# Fitting a nanobody to the antitoxin HigA

The binder in this study covers a surface made of an acidic stretch of helix, neighbouring aromatic side chains, a short loop and the target's N-terminal tail. That target is a HigA family addiction module antidote protein from Pseudomonadota, and the binder is a 118-residue nanobody.

Target sequence: MHMHNPAHPGEILKDWLDDLDQTIAGFADRIDVSRTTMSKIINGHSRVTADVDLRLAAALGTTEGYWLRIQTQRDLWEAKQQARPNIQRLALAA

Starting nanobody: QVQLVESGGGLVQAGGSLRLSCAASGSTSSIMTMGWYRQAPGKERELVAAISRKGRPTYYADSVKGRFTISRDNAKNTVYLQMNSLKPEDTAVYYCAARPFTTLDPYWGQGTQVTVSS

Modelled complex:
């Protein structure tokens, strides 16, 4: 499924925290991540790492890799917005 | 297993209104975010509006702000999209989506056609 302008993981996470009445600072403390790191993830200035994904899974009950998958979808979309070189497909004969 | 059934699409003249409904059934307790996407011919599917589990709208595409309103009735497991001041550019198949916290992929409805004539 190709999605136009898929959300950044930080945007989705911010929406969830607002719905759960959690501040960025309070939630950062809960998952033992610095407040600066959490703010950067929320604002799209830092990537979600596997470590952070696992901390989010523990706190929110998300499937492991949930946030990484969202990030990957956004990353691929962003890369497709740039000019892409012509690359010929390998012939995958046995 | 979650099933999503859209309704309310159709043909309408520019300036008109439609209200889309999406009824969710099955294992709905894991659903966090619901939303409406649309896909015009030859275009990628795009998010139009999203709403939180508590019923707080969380997203509107710039092209629909002030004209579309998303709402949610959790007692009926139904999400709505009120579409006012419709434009020919709003013509698309509209899809309901539900994003659970327990799976990596969202659930999708079958889509409902909205056609806005000039």
């Amino acid at each position: 499924m190709h999605m136009h302008n898929p959300a950044h993981p930080g945007e989705i996470l911010k929406d969830w925290l607002d719905d759960l009445d959690q501040t960025i600072a309070g939630f950062a403390d809960r998952i033992d991540v610095s407040r600066t790191t959490m703010s950067k993830i929320i604002n799209g200035h830092s990537r979600v790492t596997a470590d952070v994904d696992l901390r989010l899974a523990a706190a929110l009950g998300t499937t492991e890799g949930y946030w990484l998958r969202i990030q990957t979808q956004r990353d691929l979309w962003e890369a497709k917005q740039q000019a892409r070189p012509n690359i010929q497909r390998l012939a995958l004969a046995a | 297993q979650v099933q999503l059934v859209e309704s309310g699409g159709g043909l309408v003249q520019a300036g008109g209104s439609l209200r889309l409904s999406c009824a969710a059934s099955g294992s709905t307790s894991s659903i966090m975010t619901m939303g409406w996407y649309r896909q015009a011919p030859g275009k990628e599917r795009e998010l139009v509006a999203a709403i939180s589990r508590k019923g707080r709208p969380t997203y509107y595409a710039d092209s629909v702000k002030g004209r579309f309103t998303i709402s949610r009735d959790n007692a009926k497991n139904t999400v709505y999209l009120q579409m006012n001041s419709l434009k020919p550019e709003d013509t698309a198949v509209y899809y309901c989506a539900a994003r659970p916290f327990t799976t990596l992929d969202p659930y999708w409805g079958q889509g409902t056609q909205v056609t806005v004539s000039s």

All structures and binding effects here are computed, and only experiments could confirm them. Residues are numbered sequentially along each chain, not by an antibody scheme. Each trial makes one or two swaps in the baseline, the best design so far.

## The CDR loops and the target's helices

How does the D105Y variant stack up against the starting baseline? It is predicted to be roughly level, so Asp105 stays. This CDR3 aspartate forms a salt bridge with the target's Arg69, whereas tyrosine rests against the arginine. New contacts appear elsewhere, including a hydrogen bond from the binder's Leu104 backbone to Arg69, and may offset the lost charge pair.

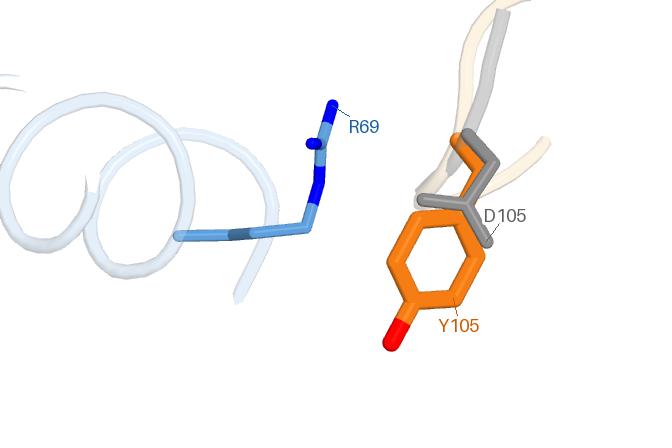
D105Y beside the target's Arg69, with the old side chain gray, the new one orange and target residues blue. Throughout, dashed lines are the polar contacts of just the one model drawn; the description keeps to bonds found in a majority of the models.

Is the M32L variant likely to gain or lose affinity? It is predicted to lose affinity, and the swap is dropped. Met32 in CDR1 lies against the target's Trp16, but the leucine variant cannot be placed reliably. A flexible, unbranched methionine may fit against the ring in a way that leucine cannot.

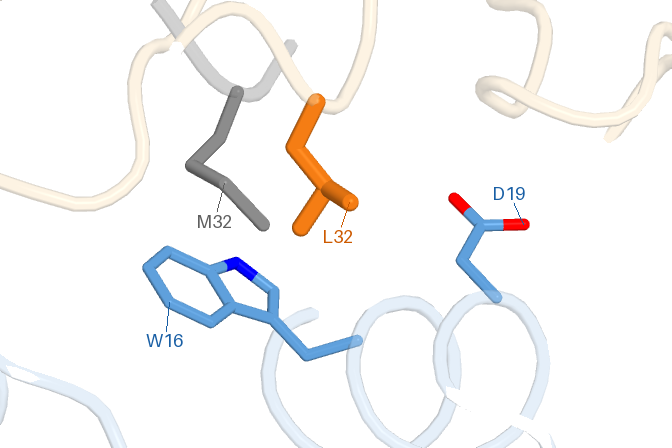
M32L with the target's Trp16 and Asp19.

Do T103R and L104V together make a stronger binder or a weaker one? They make a stronger one in the prediction, and both enter the baseline. In CDR3, Val104 keeps leucine's contacts with the target's Tyr66 and Arg69 but gives up Thr63. The binder's residue 103 only grazes the target, before and after.

Framework Trp108 gains contact with the target's Met1, yet several interactions disappear, including the binder's Asp105 salt bridge. The contacts do not explain the gain, and neither swap can be credited alone.

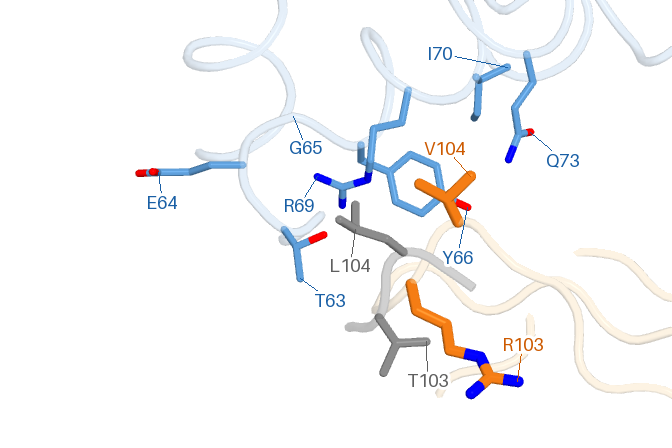
T103R and L104V near target residues including Thr63, Tyr66 and Arg69.

Is S52K a favourable change for binding? No, it is predicted to be strongly unfavourable and is discarded. Ser52 in CDR2 touches and hydrogen-bonds to the target's Asp19, while the lysine variant has no dependable bound structure. A positive charge looks attractive beside an aspartate, but lysine may be too long for this spot.

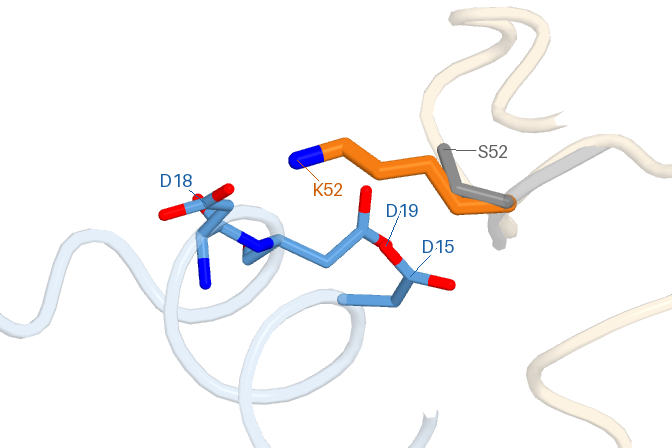
S52K laid onto the earlier design's pose, with the target's Asp15, Asp18 and Asp19.

Where does P100L stand against the baseline? It falls behind in predicted binding, so proline stays. With either residue, this CDR3 position makes a backbone hydrogen bond to the target's Tyr66, so the contacts leave the loss unexplained. Proline restricts backbone motion and may help hold the loop in shape.

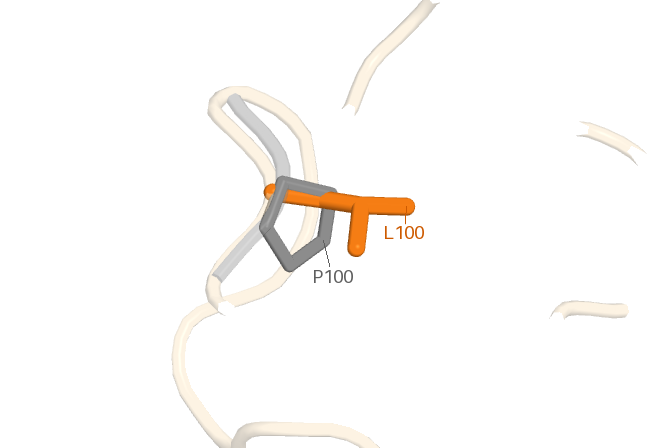
P100L, with no target residue close enough to be drawn.

Should F101N be expected to raise or lower affinity? It is expected to raise it, and it joins the baseline. Phe101 in CDR3 sits against the target's Trp16, Gly61 and Thr62. Asparagine keeps the Trp16 contact and hydrogen-bonds to the target's backbone at Leu60 and Gly61. Either those bonds or the smaller side chain could account for the gain.

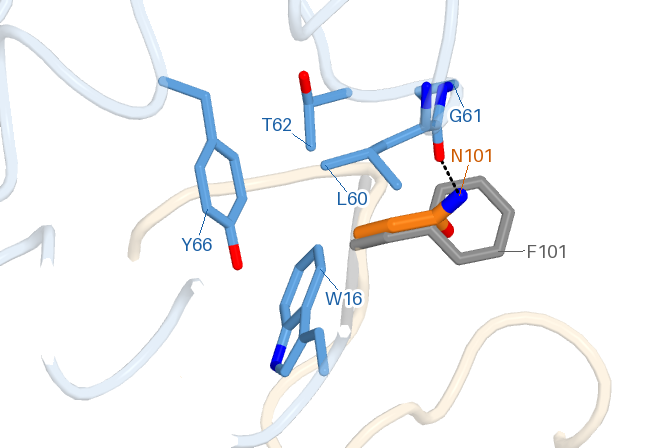
F101N among the target's Trp16, Leu60, Gly61, Thr62 and Tyr66.

Which better describes the variant with R103L and V104W, stronger or weaker? It is predicted to be far weaker, and neither swap is kept. In the baseline, the binder's Arg103 skims the target's Thr63 and Tyr66, and its Val104 nestles against the target's Tyr66 and Arg69. The variant's placement is too uncertain to give contacts. Tryptophan may crowd the site, though removing the arginine could also matter.

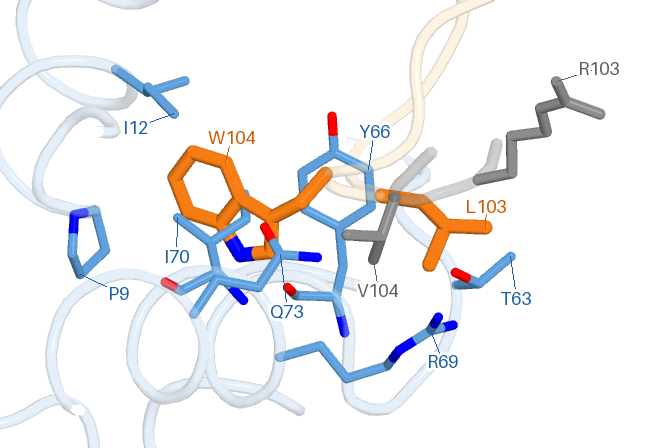
R103L and V104W laid onto the earlier design's pose, near target residues including Thr63, Tyr66 and Arg69.

## CDR2 and the aspartate patch

Does S52I help binding? Yes, it is predicted to help, and it is carried forward. Isoleucine gives up serine's hydrogen bond but lies across the target's Asp15, Asp18 and Asp19. The binder's Arg53 gains a salt bridge to Asp19, and its Lys54 shifts a hydrogen bond from the backbone of Asp19 to that of Asp18. Even an acidic helix offers carbon atoms to pack against, and filling this space may position the charged neighbours better.

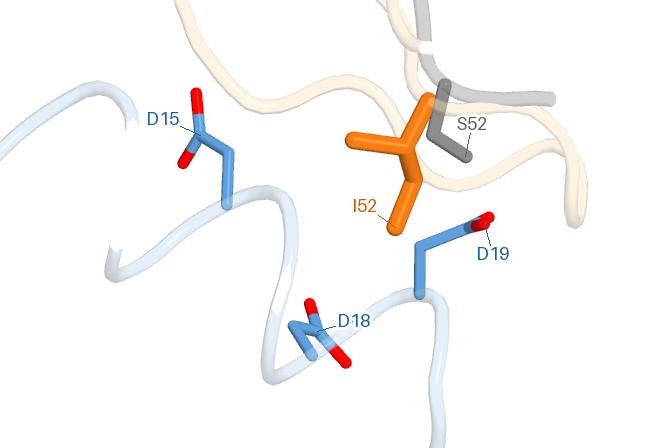
S52I with the target's Asp15, Asp18 and Asp19.

How does K54R compare with the baseline? It trails in predicted binding, so lysine remains. The binder's Lys54 forms salt bridges with the target's Asp18 and Asp21 and hydrogen-bonds to the Asp18 backbone. Arginine still engages the target's Asp19 and Asp21 but loses Asp18 altogether. The charge is unchanged, which suggests that lysine's reach and compact tip matter.

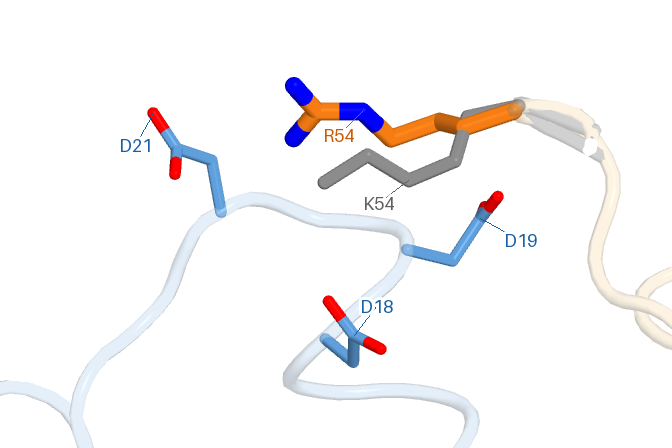
K54R with the target's Asp18, Asp19 and Asp21.

Is affinity likely to rise or fall with I52L? It is predicted to fall, and isoleucine stays. Leucine still touches the target's Asp15 and Asp19 but no longer Asp18. The salt bridges from the binder's Arg53 to Asp19 and from its Lys54 to Asp18 also go. Because leucine and isoleucine are isomers, the position of the branch is the probable difference.

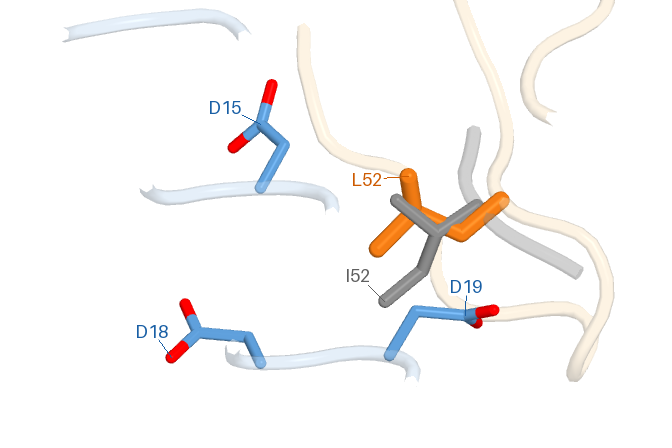
I52L with the target's Asp15, Asp18 and Asp19.

Does pairing I52G with P100R strengthen or weaken binding? It greatly weakens predicted binding, and the pair is set aside. No trustworthy structure shows what becomes of the binder's Ile52 packing on the aspartates or its Pro100 backbone bond to the target's Tyr66. Glycine removes a side chain and both swaps could loosen their loops, but their effects cannot be separated.

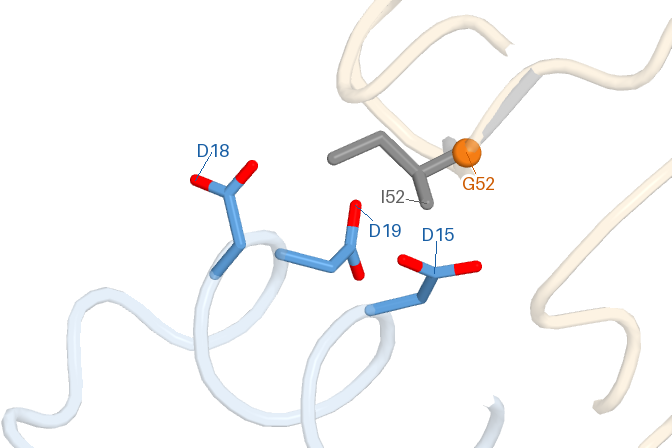
I52G laid onto the earlier design's pose, with the target's Asp15, Asp18 and Asp19.

## Around the target's Trp16 and Asp18

Is the combination of M32I and T58H favourable? No, it is computed to be highly unfavourable, and the baseline stands. Ile32 in CDR1 keeps contact with the target's Trp16 and adds Asp19. His58 in CDR2, like threonine, touches and hydrogen-bonds to the target's Asp15.

The losses lie elsewhere: the binder's Lys54 gives up its bonds to the target's Asp18, and the binder's Arg99 leaves Trp16. One or both swaps may displace these neighbours.

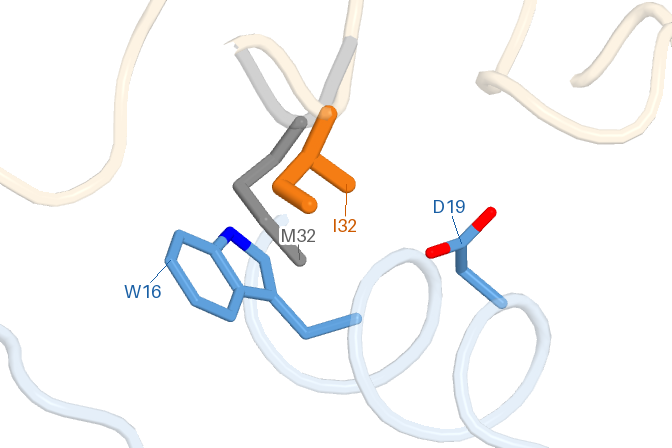
M32I with the target's Trp16 and Asp19.

How does T33W measure up to the baseline? It is predicted to lag far behind and is not kept. Thr33 in CDR1 hydrogen-bonds to the target's Trp16, whereas the new tryptophan leans on the target's Asp15. The binder's Met32 gains contact with the target's Leu20, but the binder's Arg99 loses Trp16. The missing bond and the added bulk are both plausible causes.

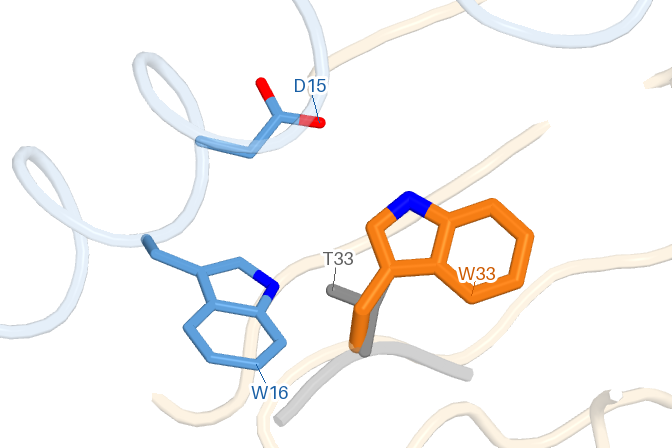
T33W with the target's Asp15 and Trp16.

Would I52N with T58R be expected to gain or lose affinity? A large loss is expected, so both swaps are dropped. In CDR2, Asn52 hydrogen-bonds to the target's Asp19 but no longer spans Asp15 and Asp18. Arg58, in the same loop, trades threonine's Asp15 contacts for a salt bridge with Asp18. The binder's Arg53 also loses some of its hold on Asp19. The new polar contacts seem not to repay what is lost, though neither swap is tested alone.

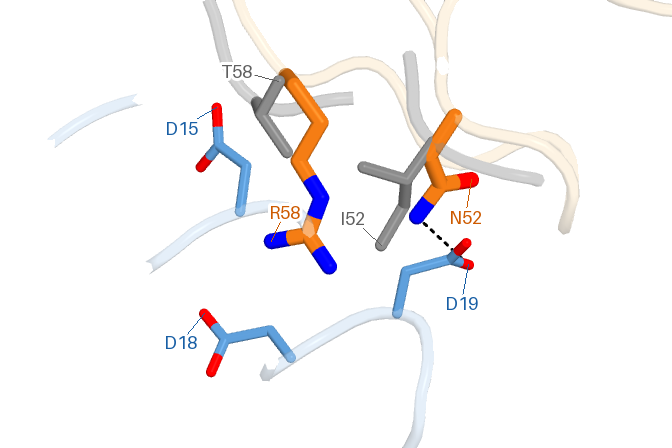
I52N and T58R with the target's Asp15, Asp18 and Asp19.

Is the R56L variant a stronger binder than the baseline, or a weaker one? It is modelled as weaker, so arginine stays. Arg56 in CDR2 forms a salt bridge with the target's Asp18, while leucine makes no lasting contact. The binder's Lys54 loses its own bridge to Asp18 too, suggesting that these basic residues work together.

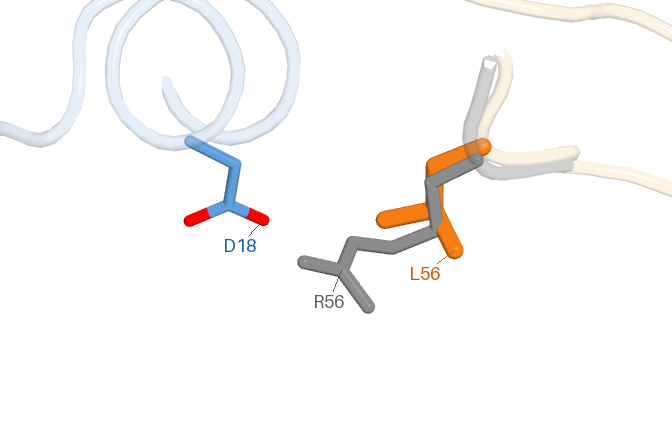
R56L with the target's Asp18.

Is N101L a favourable swap? It is predicted to be neutral, and asparagine is retained. Leucine at this CDR3 position touches the target's Trp16 and Thr62 but lacks the hydrogen bonds to the target's Leu60 and Gly61. The binder's Met32 also gains contact with the target's Leu20. Since leucine matches asparagine, the earlier gain over phenylalanine may owe more to size than to hydrogen bonding.

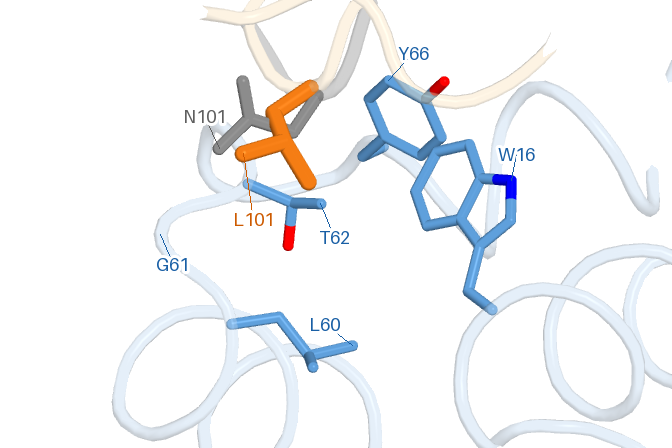
N101L among the target's Trp16, Leu60, Gly61, Thr62 and Tyr66.

## The whole interface

The best design carries S52I, F101N, T103R and L104V. It is predicted to bind far better than the starting nanobody, with moderate confidence in the modelled interface.

Final nanobody: QVQLVESGGGLVQAGGSLRLSCAASGSTSSIMTMGWYRQAPGKERELVAAIIRKGRPTYYADSVKGRFTISRDNAKNTVYLQMNSLKPEDTAVYYCAARPNTRVDPYWGQGTQVTVSS

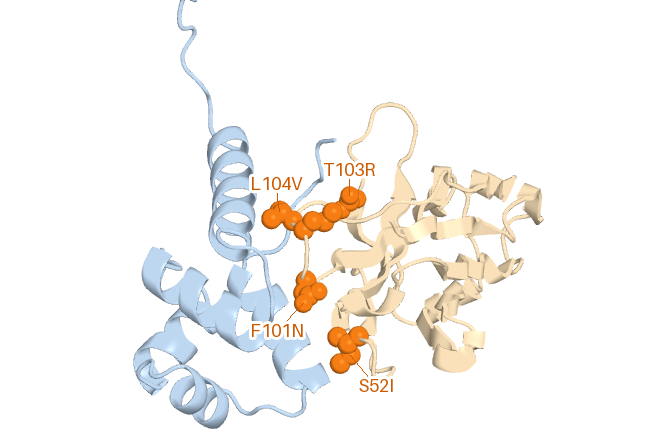
The final complex, with the target pale blue, the binder pale orange and side chains that differ from the start as orange spheres.

Against the target's aspartates, the predictions favour a CDR2 that combines close packing with well-placed positive charge: isoleucine at 52, then Arg53, Lys54 and Arg56, with Thr58 supplying a hydrogen bond. Around the target's Trp16, they favour a flexible methionine at binder position 32, a small polar threonine at 33 and a medium-sized asparagine or leucine at 101.

Near the target's Tyr66 and Arg69, they favour the binder's Pro100 and, as a pair, Arg103 and Val104. Framework Tyr37, Glu44, Arg45 and Trp108 hold the target's N-terminal tail in the model, though no trial tests them.

The predictions argue against a bulky ring at binder position 33, lysine at 52, and removing the proline at 100 or the charge at 56. They also disfavour the seemingly mild M32L, I52L and K54R, which suggests that this surface selects for side-chain shape as well as chemistry.